The target was a four helix bundle protein from Chitinophagaceae.

Target sequence: MVQQIRRAALSVKLNLAEGASRKSSIERSRYLEIARGSVIEIDAALETAVDLHYLNAGELNNTGILLNRCFAMLSKMIDSK

Starting nanobody (VHH), numbered sequentially along the chain: QVQLVETGGGLVQTGGSLRLSCKASGRTFSDYSMGWFRQAPGKERDFVAKIRWDGSRTTYADSVKGRFTISRDNASNMVYLLMNNLKPEDTAVYYCAAGPPLQGGLYIPENYKYWGQGTQVTVSS

The two are predicted to dock like this:
Amino acid sequence: MVQQIRRAALSVKLNLAEGASRKSSIERSRYLEIARGSVIEIDAALETAVDLHYLNAGELNNTGILLNRCFAMLSKMIDSK
Amino acid sequence: QVQLVETGGGLVQTGGSLRLSCKASGRTFSDYSMGWFRQAPGKERDFVAKIRWDGSRTTYADSVKGRFTISRDNASNMVYLLMNNLKPEDTAVYYCAAGPPLQGGLYIPENYKYWGQGTQVTVSS
């Protein structure tokens, strides 16, 4: 579970960096979509941790806000091209 | 801009069942995760259940787990809460809410953007 979250967070970081280096809007959108998929994966892993009682629901309130901000920002970047 | 209207509340005896409906109007209903909250007199709004925008994940408060079922029909813009084996402590105004697509912060009312006006559920002993 922790390893899945680490991998997903790293994937967001690497795909944002890769997308930022691309001049083609199509290629940039591909990397941004992968990054958005990784944000979804982090959210799912954290919800599973709550389901399994490794976390309390209240512990996700701030993290959930940040994940949704990332999702919204990535979605706008993807749609702007 | 999403408008939410709850229906299906009423008076029911202990052990009874009710099905709440929430109709959403506006574009992009399928982009929202949906939740049900309830507020008893003199209390804060408490989380009841939530469902992911695509219907693939459902989550329940411990106090209703096994008795309540949340579902959604994105084709008709509807969210439902089937409430079985009702108890007097389930008496409250029930609110439908729409929030952002990801689930991690959707346990508290402050993280939901749009709210219905509520429907009263009263469970008599």

Every structure and outcome described here was predicted by computation, and none was measured.

The first candidate carried L102K in the binder's CDR3 loop. In the starting design, which served as the reference, L102 lay against target I40, D43, L67, N68 and F71, and its backbone hydrogen-bonded to N68. The modelled interface deteriorated. No reliable binding pose emerged, probably because a charged lysine suited this largely nonpolar patch poorly.

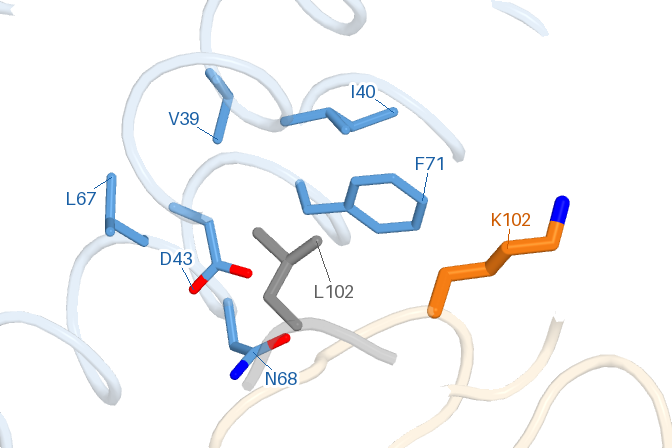
L102K overlaid on the reference pose near target I40, L67 and F71, with the old side chain gray, the new one orange and target residues blue. Each close-up shows one of several predicted models, with close polar atoms joined by dashes; some don't hold up in repeat predictions, and the text doesn't count them.

The second candidate combined L102N, at the same leucine, with G105E, at a CDR3 glycine that only grazed target L60, N61 and G64. Again the modelled interface deteriorated, and the binder could not be placed with confidence. Lost hydrophobic packing or an added negative charge near an acidic surface could have been responsible.

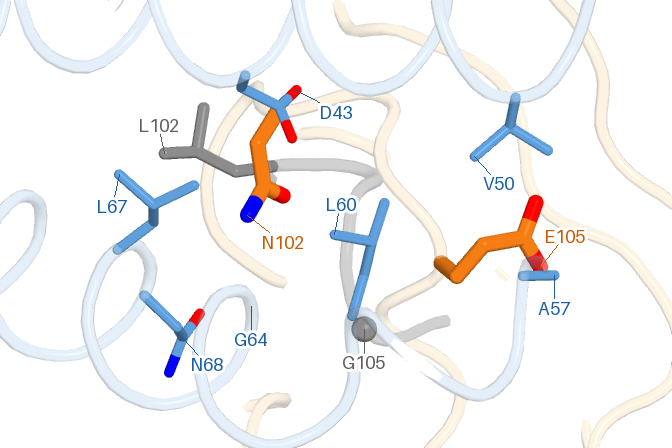
L102N and G105E with target D43, L60, G64, L67 and N68.

Next came P100I and Y107R, both in CDR3. Binder P100 had rested on target N68, while Y107 hydrogen-bonded to target E47 and packed against E47 and A57. The pair made the modelled interface deteriorate, leaving the pose uncertain. Although arginine can pair with glutamate, that may not have made up for losing the aromatic ring or proline's rigidity.

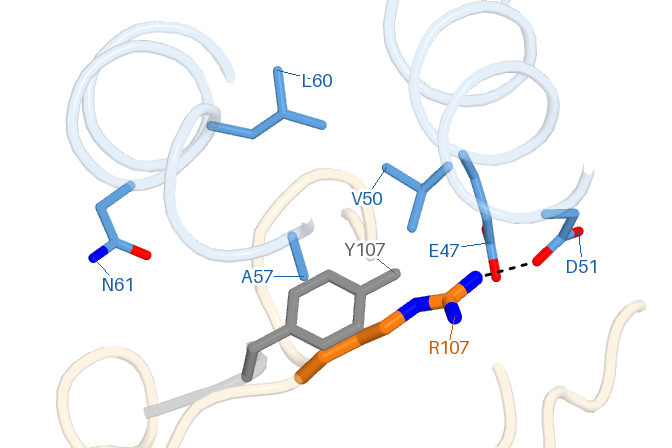
Y107R near target E47, V50, D51 and A57.

K50R changed a CDR2 lysine that formed a salt bridge with target E47, and Y107M accompanied it, replacing the tyrosine beside the same glutamate. The modelled interface deteriorated, with no dependable pose. Retaining a positive charge and a hydrophobic side chain was apparently insufficient, which suggested that shape mattered at one or both sites.

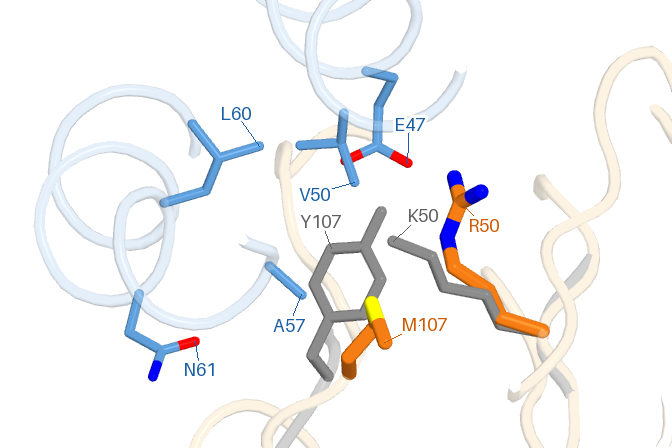
K50R and Y107M overlaid on the reference pose beside target E47, V50 and A57.

N111L replaced a CDR3 asparagine that leaned on target I65. The modelled interface was essentially unchanged. Leucine touched the same isoleucine, so its greater hydrophobicity seemed to add little, and the edit was not kept.

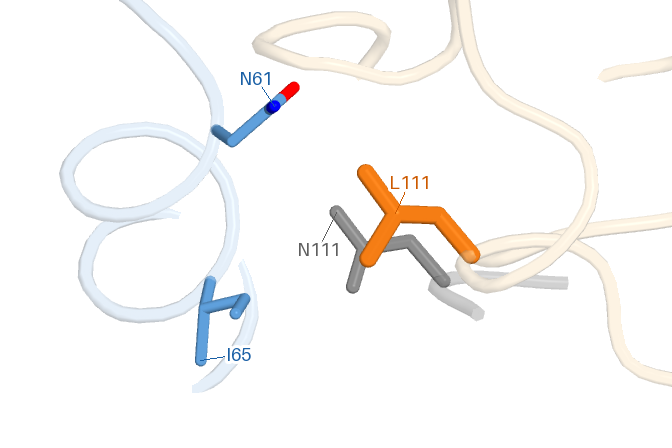
N111L beside target N61 and I65.

In CDR2, R52Y altered an arginine that only brushed target I40. This candidate left the modelled interface about level. The tyrosine hydrogen-bonded to target D43 and binder T59 to target E47, but binder R57 lost its salt bridge with target D51. Gains and losses may have cancelled, and R52 stayed.

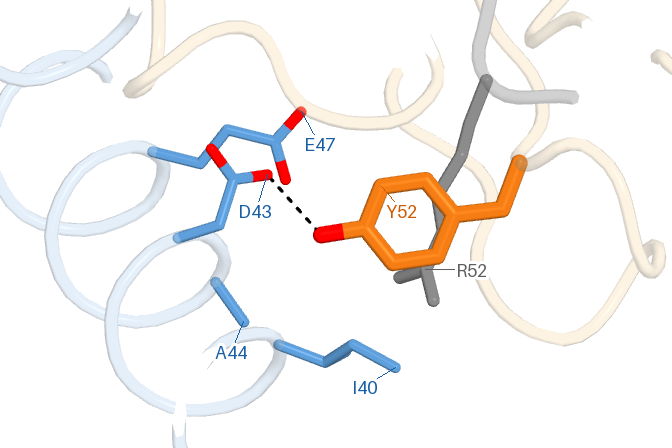
R52Y with target I40, D43, A44 and E47.

Q103V edited a CDR3 glutamine that packed against target E47 and hydrogen-bonded through its backbone to target D43. The modelled interface held steady. Valine preserved both contacts, suggesting that the glutamine amide was dispensable. New links from binder R52 to target D43 and binder T59 to target E47 brought no evident benefit, and the starting design remained the reference.

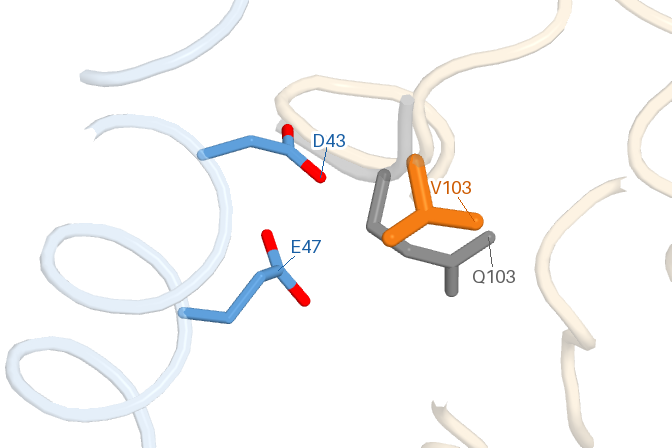
Q103V beside target D43 and E47.

Another CDR3 candidate joined G105M with K113D. G105 had made only glancing contact with target L60, N61 and G64, and K113 had no consistent target partner. The modelled interface improved, and both edits entered the reference. M105 packed against target G64 and I65, while D113 made no lasting contact. Binder R57 moved its salt bridge from target D51 to E47, and binder T59 and D62 gained hydrogen bonds to target E47 and H53, respectively. Meanwhile, binder Y107 lost a hydrogen bond to E47, and I108 left target N61. Methionine covering open helix surface was a plausible cause, though neither edit was tested alone.

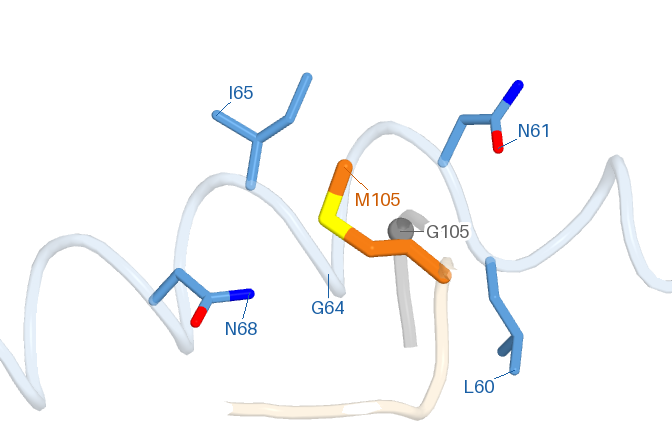
G105M with target L60, N61, G64, I65 and N68.

On this new reference, Y107V replaced a tyrosine that hydrogen-bonded to the backbone of target E47 and lay across E47, V50 and A57. The modelled interface deteriorated sharply, and no trustworthy pose remained. Valine was probably too short to span that surface, and it had no hydroxyl for the hydrogen bond.

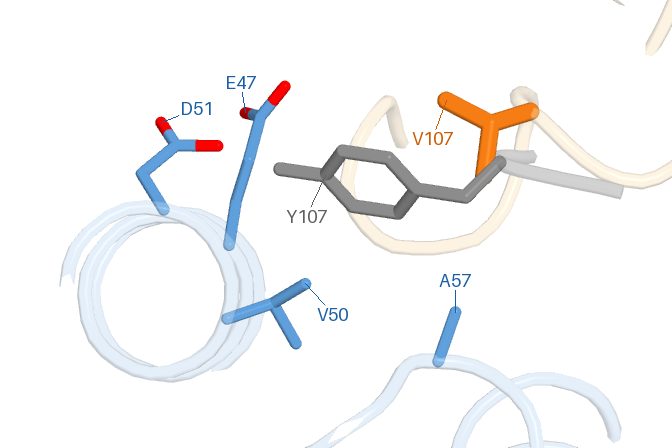
Y107V near target E47, V50, D51 and A57.

G104L added a side chain to a CDR3 position whose contact had been a backbone hydrogen bond to target D43. The modelled interface improved greatly. Leucine kept that bond and nestled among target L46, E47, L60, T63 and G64. Binder T59 also gained packing against target E47 and D51, as did M105 against target N68. The leucine likely filled a hydrophobic hollow between two helices that glycine had left empty. This candidate became the reference.

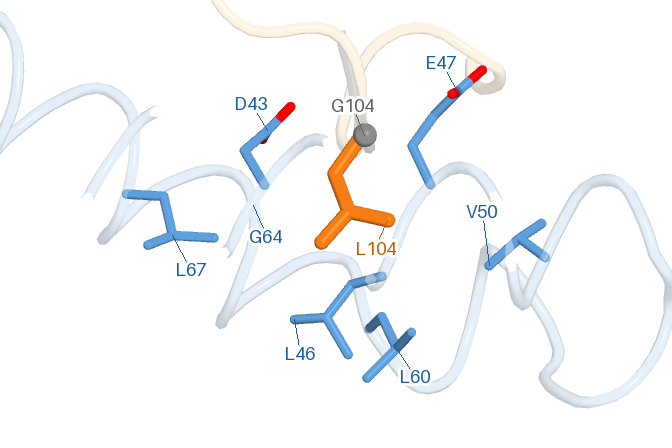
G104L among target D43, L46, E47, L60 and G64.

L104A and Y107F were then tried together. L104 bridged the two target helices, while Y107 now hydrogen-bonded to the side chain of target E47 and the backbones of E47 and D51, and packed against E47, V50 and A57. The modelled interface deteriorated. Alanine no longer reached target L60, T63 or G64, and phenylalanine touched target E47, V50 and D51 without hydrogen bonding. Binder D62 also came near the like charge of D51. Either truncation could have contributed.

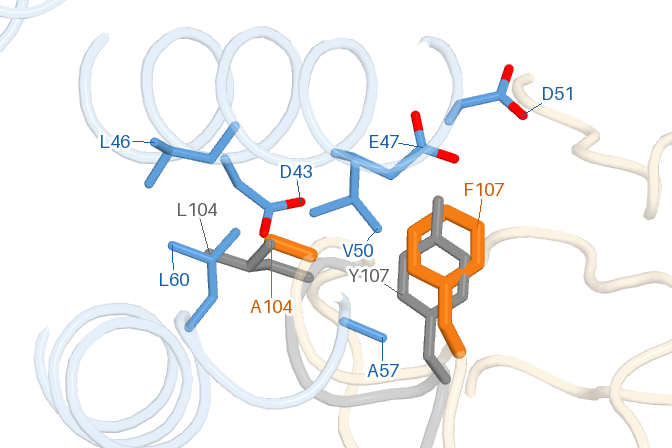
L104A and Y107F with target L46, E47, V50, D51 and L60.

The next candidate paired K50W with L104E, changing the lysine that bridged to target E47 and the leucine between target L46 and L60. A large deterioration of the modelled interface followed, without a credible pose. Removing a positive charge and adding a negative one beside target D43 and E47 probably caused repulsion, and tryptophan's bulk may have interfered too.

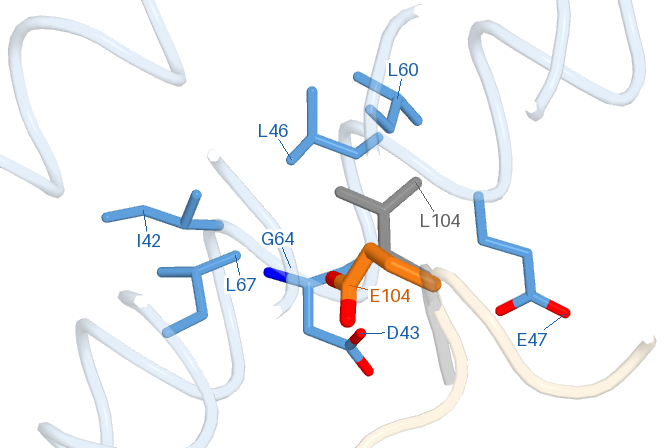
L104E near target D43, L46, E47 and L60.

L104S changed only the leucine that packed against target L46, E47, L60, T63 and G64. The modelled interface deteriorated. Serine kept the backbone bond to target D43 and added a side-chain hydrogen bond to it, but packed only against E47. Binder T59 and M105 lost packing as well. The extra polar bond apparently could not replace a well-filled hollow.

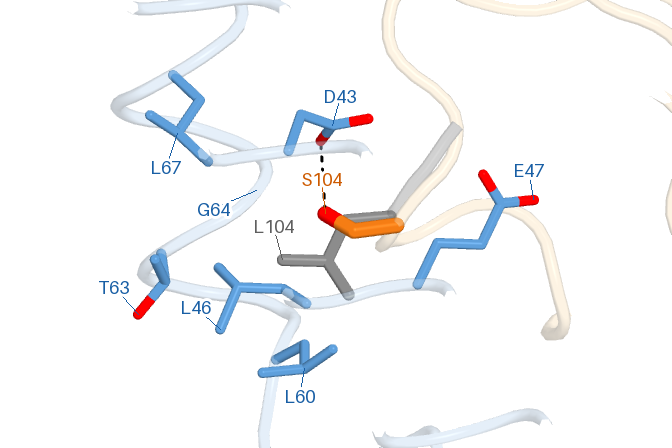
L104S with target D43, L46, E47, L60 and T63.

Q103F came with M105G, a return to the original glycine. Q103 had contacted target D43 and E47, and M105 had covered target G64, I65 and N68. Here the modelled interface deteriorated severely. Phenylalanine kept the glutamine's contacts, but glycine scarcely reached the methionine's partners. Binder K50 lost its salt bridge with target E47, and R57 shifted away from target A44 toward D51. The result fitted a packing role for M105, although disruption by the phenylalanine could not be excluded.

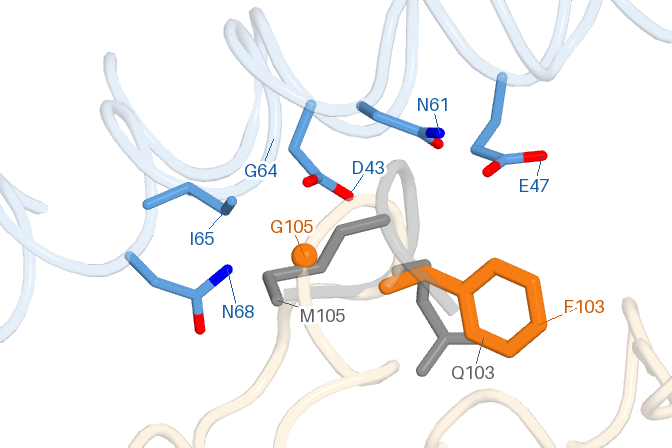
Q103F and M105G with target D43, E47, G64, I65 and N68.

K50D reversed the charge facing target E47, and in the same candidate L102H replaced the leucine lying against target D43, L67, N68 and F71. The modelled interface deteriorated greatly, and the binder's placement became uncertain. Aspartate would be expected to repel E47, while the more polar histidine may have fitted the leucine's patch poorly.

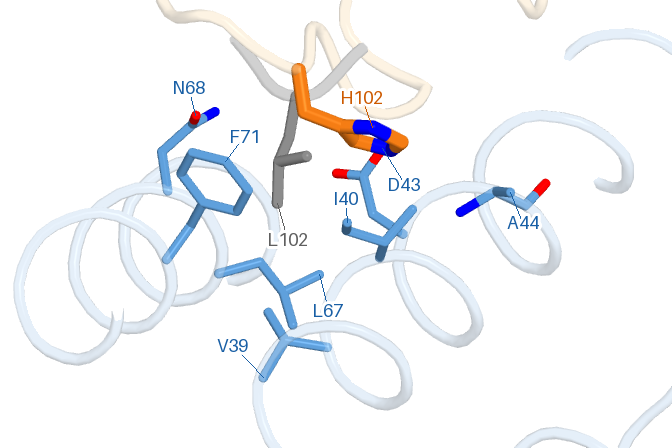
L102H overlaid on the reference pose near target D43, L67, N68 and F71.

P100T and L102T put threonines in place of the proline on target N68 and the leucine on target D43, L67, N68 and F71. The result was a steep deterioration of the modelled interface. T100 still touched N68, but T102 lost both the contact with L67 and the backbone bond to N68. Binder T59, L104 and Y107 each lost a contact with target E47. Shortening residue 102 may have unsettled the loop, as may removing the proline.

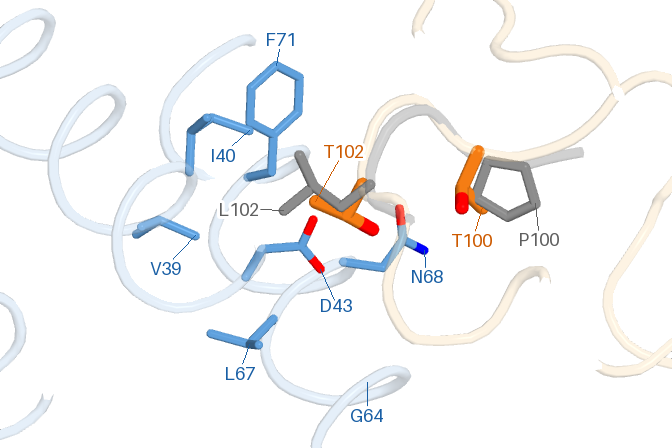
P100T and L102T with target D43, L67, N68 and F71.

N111H altered an asparagine that, in this reference, hydrogen-bonded to target N61. The modelled interface deteriorated sharply. Histidine found no stable partner, while binder L104 lost contact with target T63 and M105 slid from target I65 and N68 toward N61. Because leucine had been tolerated here in the starting design, a poorly fitting ring that displaced the loop seemed likelier than a strict need for asparagine.

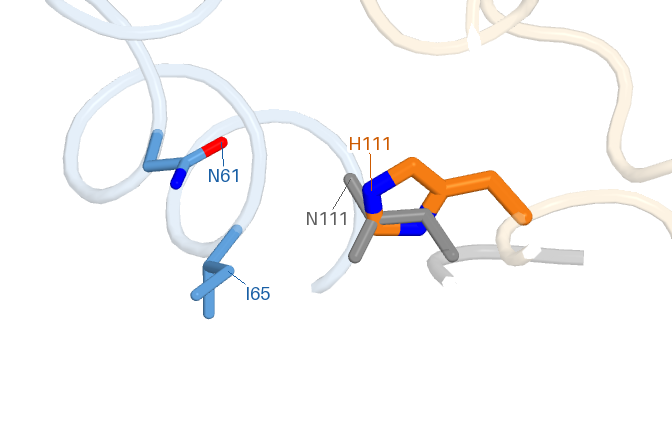
N111H beside target N61 and I65.

Y107H and N111D together changed the tyrosine contacting target E47, V50, D51 and A57 and the asparagine bonded to target N61. With these edits the modelled interface deteriorated heavily. Neither new residue held a contact with the target, and binder R57 left target A44. Histidine probably lacked tyrosine's reach, and aspartate's charge may have been unfavorable near this acidic face.

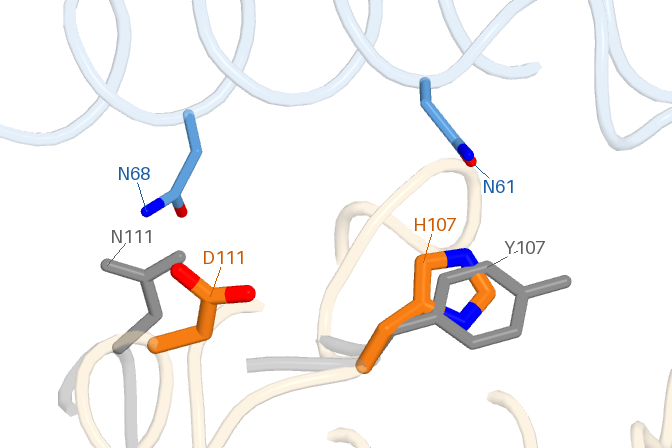
Y107H and N111D near target N61 and N68, with the reference binder overlaid on the candidate's pose.

R57M was combined with L104R. In CDR2, R57 had formed a salt bridge with target E47, hydrogen-bonded to target T48 and the backbone of A44, and packed against A44. L104 had occupied the hollow by target L46 and L60. The modelled interface deteriorated severely, and no convincing pose was found. Methionine could not reproduce arginine's polar bonds, and burying a charge at 104 was probably costly even with acidic residues nearby.

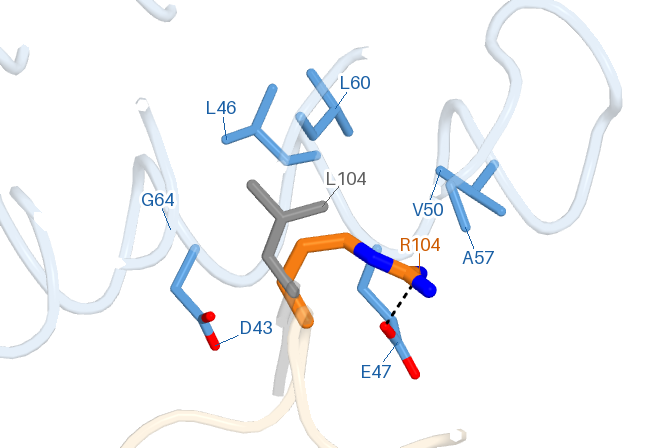
L104R among target D43, L46, E47, L60 and G64.

The best design overall carried G104L, G105M and K113D. Its modelled interface was confidently predicted and greatly improved over that of the starting design.

Final sequence: QVQLVETGGGLVQTGGSLRLSCKASGRTFSDYSMGWFRQAPGKERDFVAKIRWDGSRTTYADSVKGRFTISRDNASNMVYLLMNNLKPEDTAVYYCAAGPPLQLMLYIPENYDYWGQGTQVTVSS

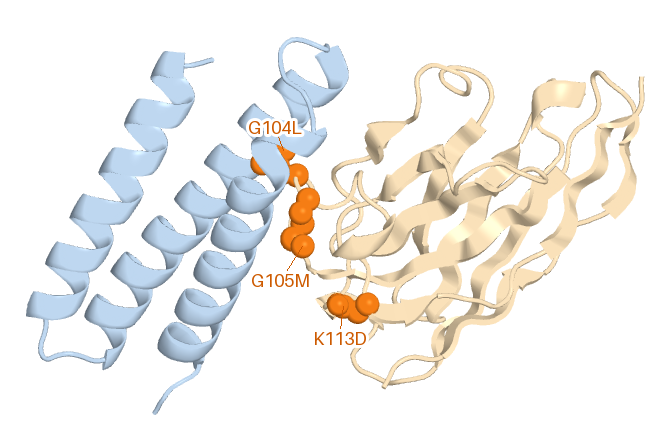
The whole final complex, with the target pale blue, the binder pale orange and the side chains from G104L, G105M and K113D as orange spheres.

Against this target, the predictions favored a CDR3 that laid hydrophobic side chains along and between two helices. Leucine at binder position 104, reaching target L46 and L60, had the clearest support. Leucine at 102 covered target L67 and F71, and methionine at 105 covered target G64, I65 and N68, although its benefit was never isolated. Position 107 favored tyrosine, which offered both a broad ring and a hydroxyl near target E47 and D51.

Beside that core, the predictions favored keeping binder K50 and R57 as positive partners for target E47, and P100 against target N68, though these were only ever changed alongside other residues. They also favored keeping binder N111 by target N61, and the best design retained backbone hydrogen bonds from residues 102 to 104 to target N68 and D43. Binder positions 52, 103 and 111 each tolerated a substitution in the starting design without gain. The choices to avoid were polar or charged residues at 102 and 104, small residues at 104, 107 and probably 105, histidine at 111, and probably any added negative charge facing target D43 or E47.